The target is the bacterial ribonuclease P protein component.

Target sequence: MHATKDDIKATSRLTQQAAFDSLRKTKIRWVSKGFALQAMQATTPSEQLGFCIIASKKTAKSAVLRNRMRRRLRAVALEILPHHAKSGMDYMVVARKDAPTLGIEELRRDMVWCLKRLDLLKDVS

Starting nanobody, numbered sequentially along the chain: QVQLQESGGGLVQPGGSLRLSCAASGFTFSKYWMYWVRQAPEKGLEWVSVILPDGSIKYYADSVKGRFTVSRDNAKNTLYLQMNSLKPEDAAQYYCAKEDDSSPDPDAGVRGQGTQVTVSS

Structure prediction before any mutation:
């Protein structure tokens, strides 16, 4: 699987190809209807959470559709990951075909679910 | 064995309000995500709302956000749905559902028998 320019949206925190490759191959992964959430221990700790959004041509041939997937998933990730995801990890959100049509609240629900299933949900105490 | 019993449905006029309840037994209610889903005639199940175990996180379908409020009382093993500003399109059989470990989709979880909400002018 090869990422293209359209397939990779990363924060400035994900600056090394090895980090992308580790995230792509990680076993820390859970799949929902609109996306898969993947995680790997961060090699460079940061105050800002590191994540990227992947929408590949295998998922959708239309660039317009892939851009919609990325916009929706980025909005969800920016809201959910900093507030609810455990620190010390880098995250990858891989778009699936239903990402552009699911409700935004449904995507939020599912991202929190993926964090729970991976035991990456922050304690709220 | 898991049991869920919905109540509180009825007939209301558009703009009206109803409060649904769901009594739960047979599992540790406070450990699970709980859902409201609904089904109108000739339609599939539609997710309405979810509330996490401690009640701190809630999500709503776009069609009901701002009008419906989900809550839970873990001491009473009861889930609630306050429905305000009801519209004809809200008319449906409403079910509560317990999370299934394999899916965030409430279709995969255990549901009760449901309670009917009818909205008519």

All structures and binding outcomes described here are computed rather than measured.

## Position 50

Q: What happens on mutating the binder's valine 50 to isoleucine?

A: Computed binding goes down sharply from the starting design, which remains the template, the best design so far. Val50, in CDR2, rests against the target's Arg109. Isoleucine adds just one carbon, yet the variant cannot be placed reliably on the target, which suggests there is little spare room.

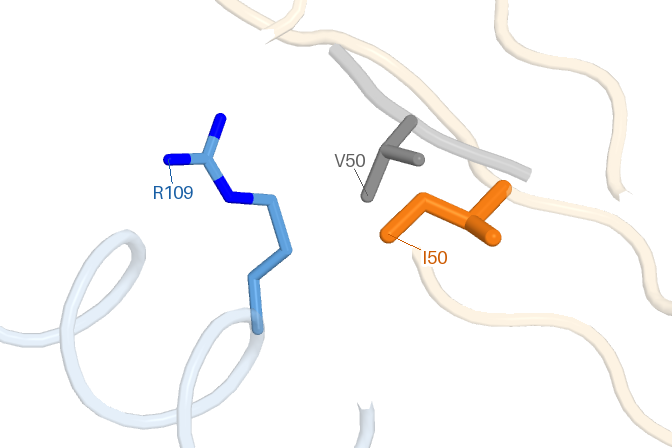
Valine 50 to isoleucine beside Arg109, with the old side chain in gray, the new in orange and the target in blue. Only one of the repeated predictions is pictured each time, with dashes for its possible hydrogen bonds; the description keeps to bonds found in a majority of the models.

## Position 101

Q: How does aspartate 101 to phenylalanine, in CDR3, fare?

A: It is predicted to be strongly deleterious. Asp101 makes a backbone hydrogen bond with the target's Arg117, and its charge may also suit that basic neighbor. No dependable complex emerges with Phe101, so the cause is uncertain.

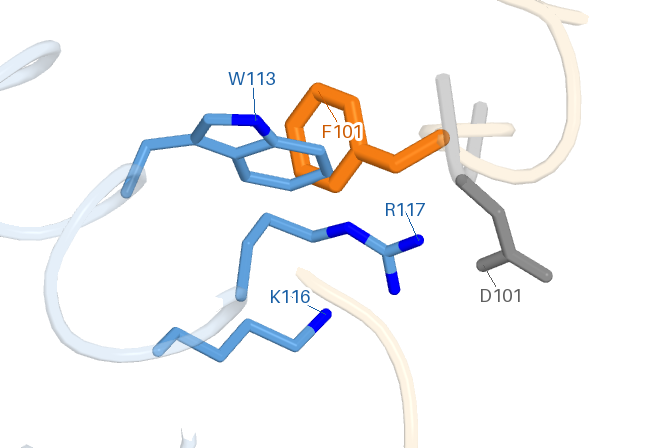
Aspartate 101 to phenylalanine, overlaid on the template's pose, with target Trp113, Lys116 and Arg117.

## Positions 99 and 100

Q: What about glutamate 99 to tryptophan together with aspartate 100 to phenylalanine?

A: This CDR3 pair brings a large predicted loss. Glu99 lies against the target's Trp113 and forms a salt bridge with its Lys116, while Asp100 only grazes Trp113. The variant has no convincing binding mode. Losing the salt bridge is a plausible reason, but either mutation could be responsible.

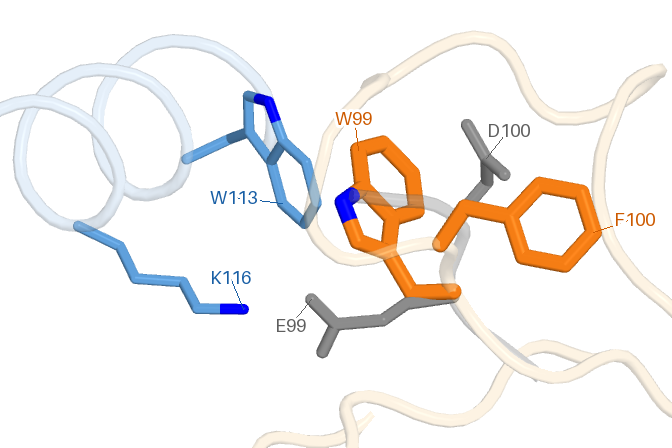
Glutamate 99 to tryptophan and aspartate 100 to phenylalanine, overlaid on the template's pose, with target Trp113 and Lys116.

## Position 33

Q: What does tryptophan 33 to glutamate do in CDR1?

A: It is expected to hurt badly. Trp33 spreads across the target's Val112, Trp113 and Lys116, and with Glu33 the binder's placement becomes uncertain. Glutamate could in principle pair with the lysine, but it probably cannot replace the broad nonpolar face of the indole ring.

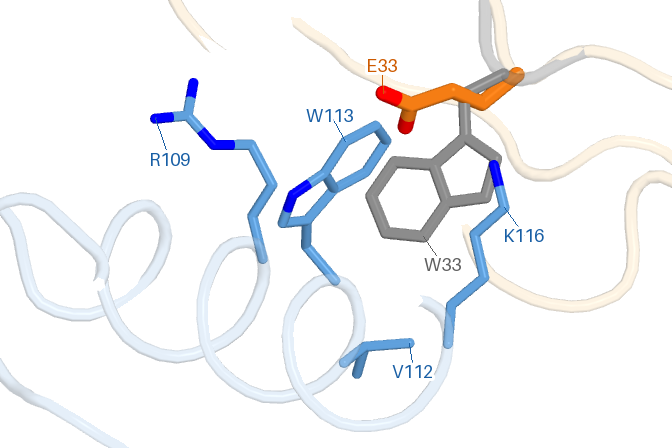
Tryptophan 33 to glutamate, overlaid on the template's pose, with target Arg109, Val112, Trp113 and Lys116.

## Position 59

Q: How does the design respond to tyrosine 59 to threonine?

A: Computed binding falls steeply. Tyr59, in CDR2, sits against the target's Arg108, Arg109 and Val112. Threonine keeps a hydroxyl but is probably too short to span these residues, and the variant yields no trustworthy complex.

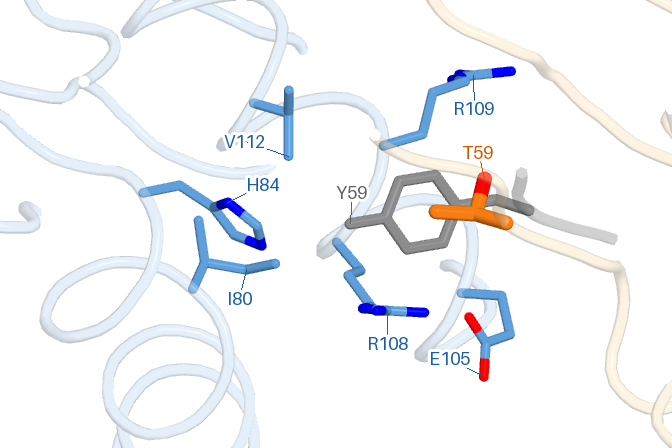
Tyrosine 59 to threonine, with target Ile80, His84, Glu105, Arg108, Arg109 and Val112.

## Positions 102 and 103

Q: What follows from serine 102 to valine plus serine 103 to valine?

A: A large predicted loss follows. Both CDR3 serines brush the target's Trp113, and Ser102 also skims its Trp30. Such light contacts do not explain why the variant lacks a clear binding mode. The branched valines may disturb the loop's shape.

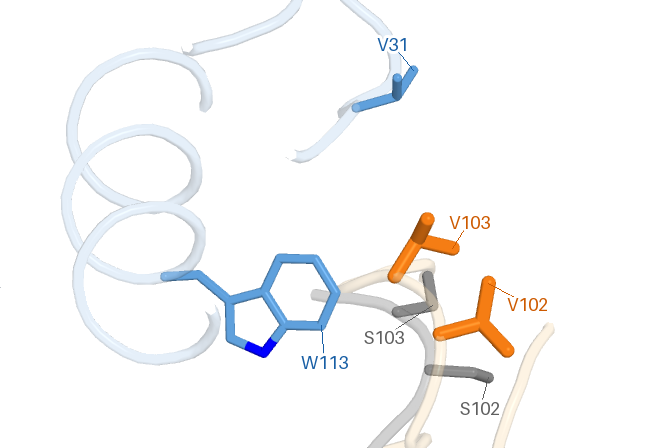
Serines 102 and 103 to valine, with target Val31 and Trp113.

## Positions 33 and 99

Q: What if tryptophan 33 to leucine is combined with glutamate 99 to phenylalanine?

A: The combination is predicted to be highly deleterious. Both original residues engage the target's Trp113 and Lys116, and no reliable arrangement is found without them. The replacements are hydrophobic, so this patch seems to need particular shapes or charge pairing as well as nonpolar surface.

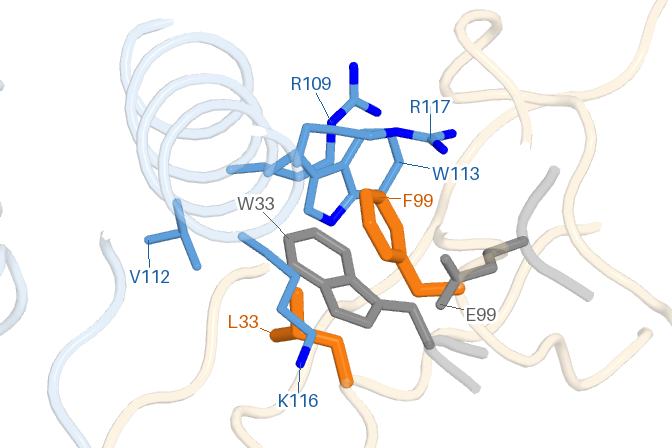
Tryptophan 33 to leucine and glutamate 99 to phenylalanine, with target Arg109, Val112, Trp113, Lys116 and Arg117.

## Positions 59 and 101

Q: How do tyrosine 59 to phenylalanine and aspartate 101 to tryptophan fare together?

A: They give a predicted gain, and this variant becomes the template. Phe59 keeps the contacts with the target's Arg108, Arg109 and Val112, so the hydroxyl appears dispensable. Trp101 trades the backbone hydrogen bond to the target's Arg117 for packing against its Trp30 and Arg117.

An indole can lie favorably against arginine, though the earlier loss with Phe101 suggests that not just any ring will do. Neither mutation is tested alone, so the gain belongs to the pair.

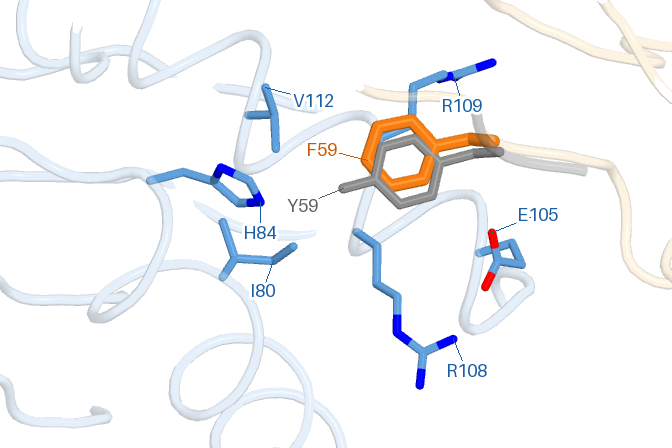
Tyrosine 59 to phenylalanine, with target Ile80, His84, Glu105, Arg108, Arg109 and Val112.

## Position 56

Q: What is the effect of serine 56 to isoleucine, in CDR2?

A: Computed binding goes up, and Ile56 joins the template. Both the old and new residues make only glancing contact with the target's Val124. A nonpolar side chain may be a better neighbor for valine, but the contacts show no clear reason for the gain.

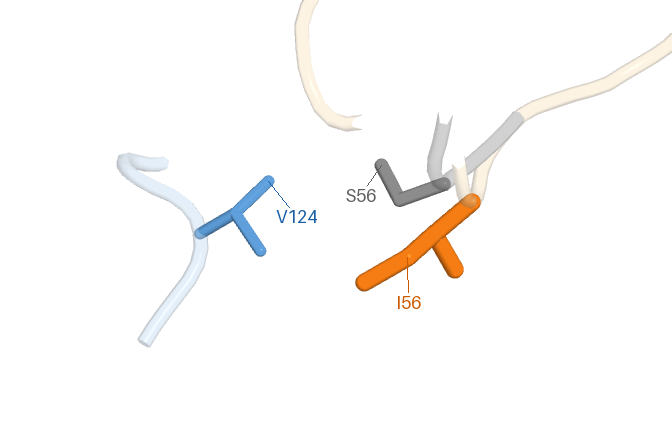
Serine 56 to isoleucine, with target Val124.

## Position 100

Q: And aspartate 100 to tryptophan?

A: This mutation is expected to hurt severely. Asp100 hardly meets the target's Trp113, yet with Trp100 the complex cannot be modelled with confidence. Both variants with an aromatic residue here fare poorly, perhaps because aspartate supports the conformation of CDR3.

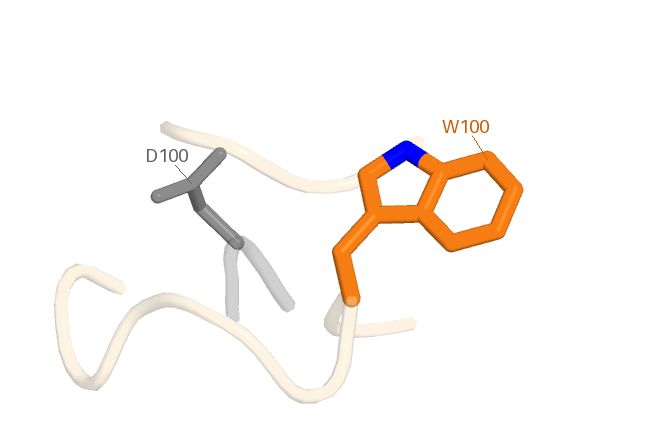
Aspartate 100 to tryptophan, with no target residue near enough to be drawn.

## Position 104

Q: Where does proline 104 to threonine leave the design?

A: Computed binding drops far below the template's. Pro104, in CDR3, nestles against the target's Asp110 and Trp113, whereas Thr104 holds no consistent contact. Elsewhere, the binder's Trp101 loses the target's Arg117, and the binder's Asp62 meets the target's Gly103. Proline's rigid ring may both supply packing and position the loop.

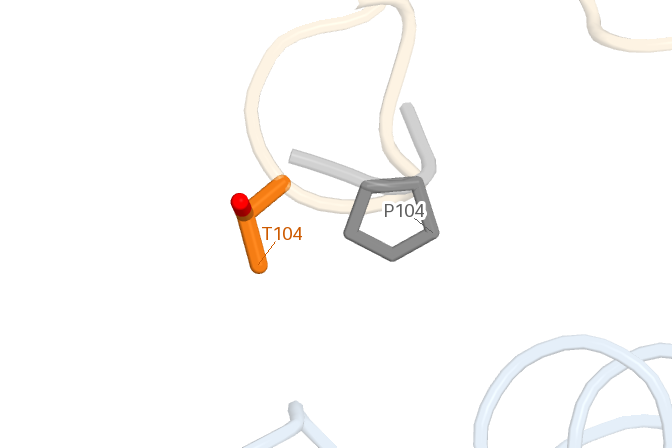
Proline 104 to threonine, with the template overlaid on the new pose and no target residue near enough to be drawn.

## Positions 33 and 101

Q: What comes of tryptophan 33 to tyrosine along with tryptophan 101 to aspartate?

A: The result is a large predicted loss. Tyr33 contacts the target's Trp113 and Lys116 and hydrogen bonds to the backbone of Val112 and Trp113, while packing against Val112 passes to the binder's Leu52. Asp101 recovers its backbone hydrogen bond with the target's Arg117 but gives up the packing on Trp30 and Arg117. The added hydrogen bonds apparently do not make up for the two indoles, whose separate shares are unknown.

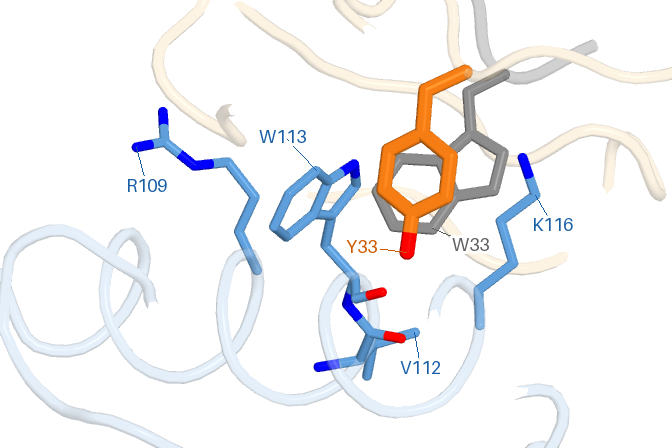
Tryptophan 33 to tyrosine, with target Arg109, Val112, Trp113 and Lys116.

## Position 54

Q: How does aspartate 54 to histidine, in CDR2, compare with the template?

A: It is predicted to be beneficial and is carried forward. His54 touches the target's Val124 as Asp54 did, and the binder's Ile56 now settles against that valine too. Replacing a carboxylate with a mostly neutral ring may let the loop sit closer to this nonpolar residue.

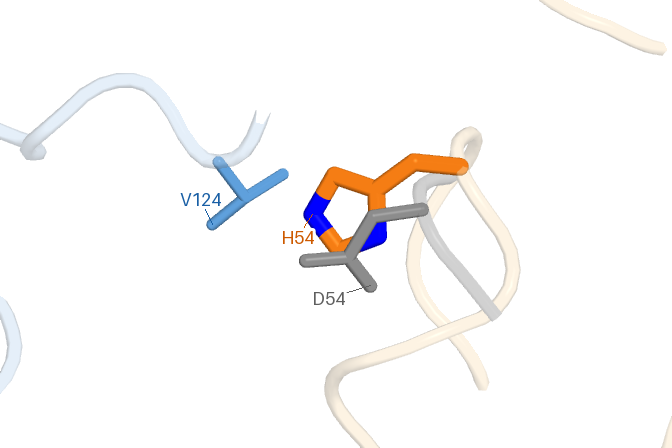
Aspartate 54 to histidine, with target Val124.

## Positions 52 and 104

Q: What do leucine 52 to isoleucine and proline 104 to glycine do together?

A: Computed binding goes down a long way. Leu52, in CDR2, lightly touches the target's Val112 and Leu121, while Ile52 has no lasting contact. Gly104 only skims the target's Arg109 and Trp113, where proline fitted against Asp110 and Trp113. This agrees with a need for proline's ring, although Ile52 may also contribute.

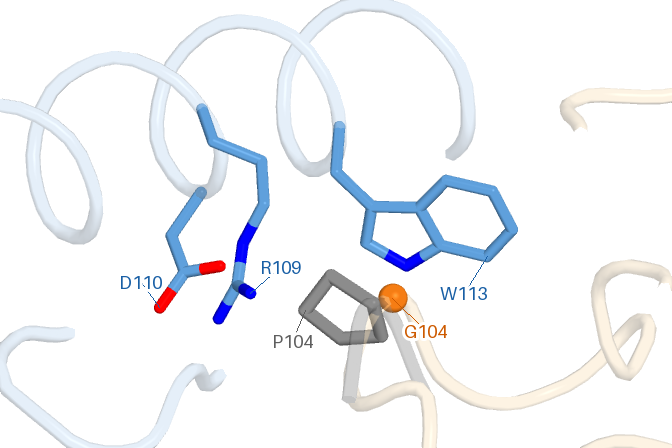
Proline 104 to glycine, with target Arg109, Asp110 and Trp113.

## Positions 33 and 59

Q: What about tryptophan 33 to leucine with phenylalanine 59 to glutamate?

A: The pair is predicted to be strongly deleterious. In the template, Trp33 covers the target's Val112, Trp113 and Lys116, and Phe59 meets its Ile80, Arg108, Arg109 and Val112. The variant finds no credible fit, so any attraction between Glu59 and the arginines seems insufficient to offset removing both rings.

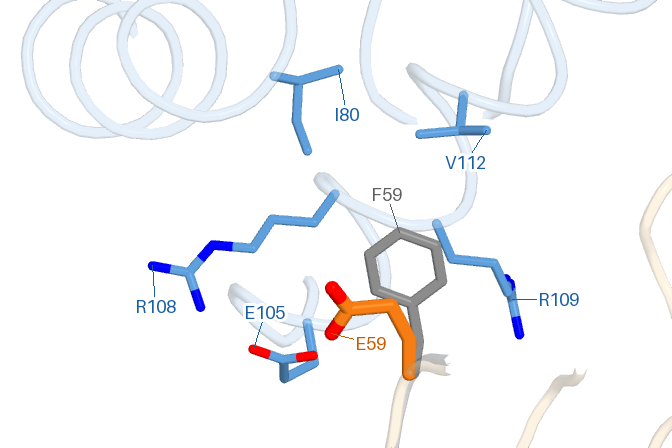
Phenylalanine 59 to glutamate, overlaid on the template's pose, with target Ile80, Glu105, Arg108, Arg109 and Val112.

## The best design

The best design carries tyrosine 59 to phenylalanine, aspartate 101 to tryptophan, serine 56 to isoleucine and aspartate 54 to histidine. It shows a large predicted gain over the start, and its interface is modelled with confidence.

Final sequence: QVQLQESGGGLVQPGGSLRLSCAASGFTFSKYWMYWVRQAPEKGLEWVSVILPHGIIKFYADSVKGRFTVSRDNAKNTLYLQMNSLKPEDAAQYYCAKEDWSSPDPDAGVRGQGTQVTVSS

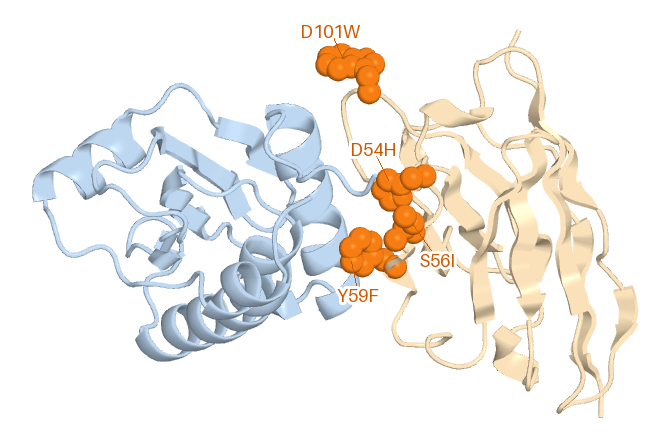
The final complex, with the target in pale blue, the binder in pale orange and the side chains that differ from the start as orange spheres.

## What this target wants

The predictions favor close packing along the target helix that bears Glu105 to Arg117. On the binder, that means tryptophan at 33, an aromatic ring at 59, a compact valine at 50 and proline at 104. Trp101, favored together with Phe59, lies against the target's Arg117, and the untested framework Trp47 covers its Glu105, Glu106 and Arg109.

Around this core, the binder's Glu99, Lys65 and Asp105 form salt bridges with the target's Lys116, Glu105 and Lys33 respectively, though no variant isolates their value. Beside the target's Val124, the predictions prefer histidine at 54 and isoleucine at 56 to the original aspartate and serine.

They disfavor smaller residues at binder position 33, removing the ring at 59 or 104, isoleucine at 50 and phenylalanine at 101. Aromatic bulk at 100 and paired valines at 102 and 103 are also expected to hurt, even though those positions scarcely reach the target.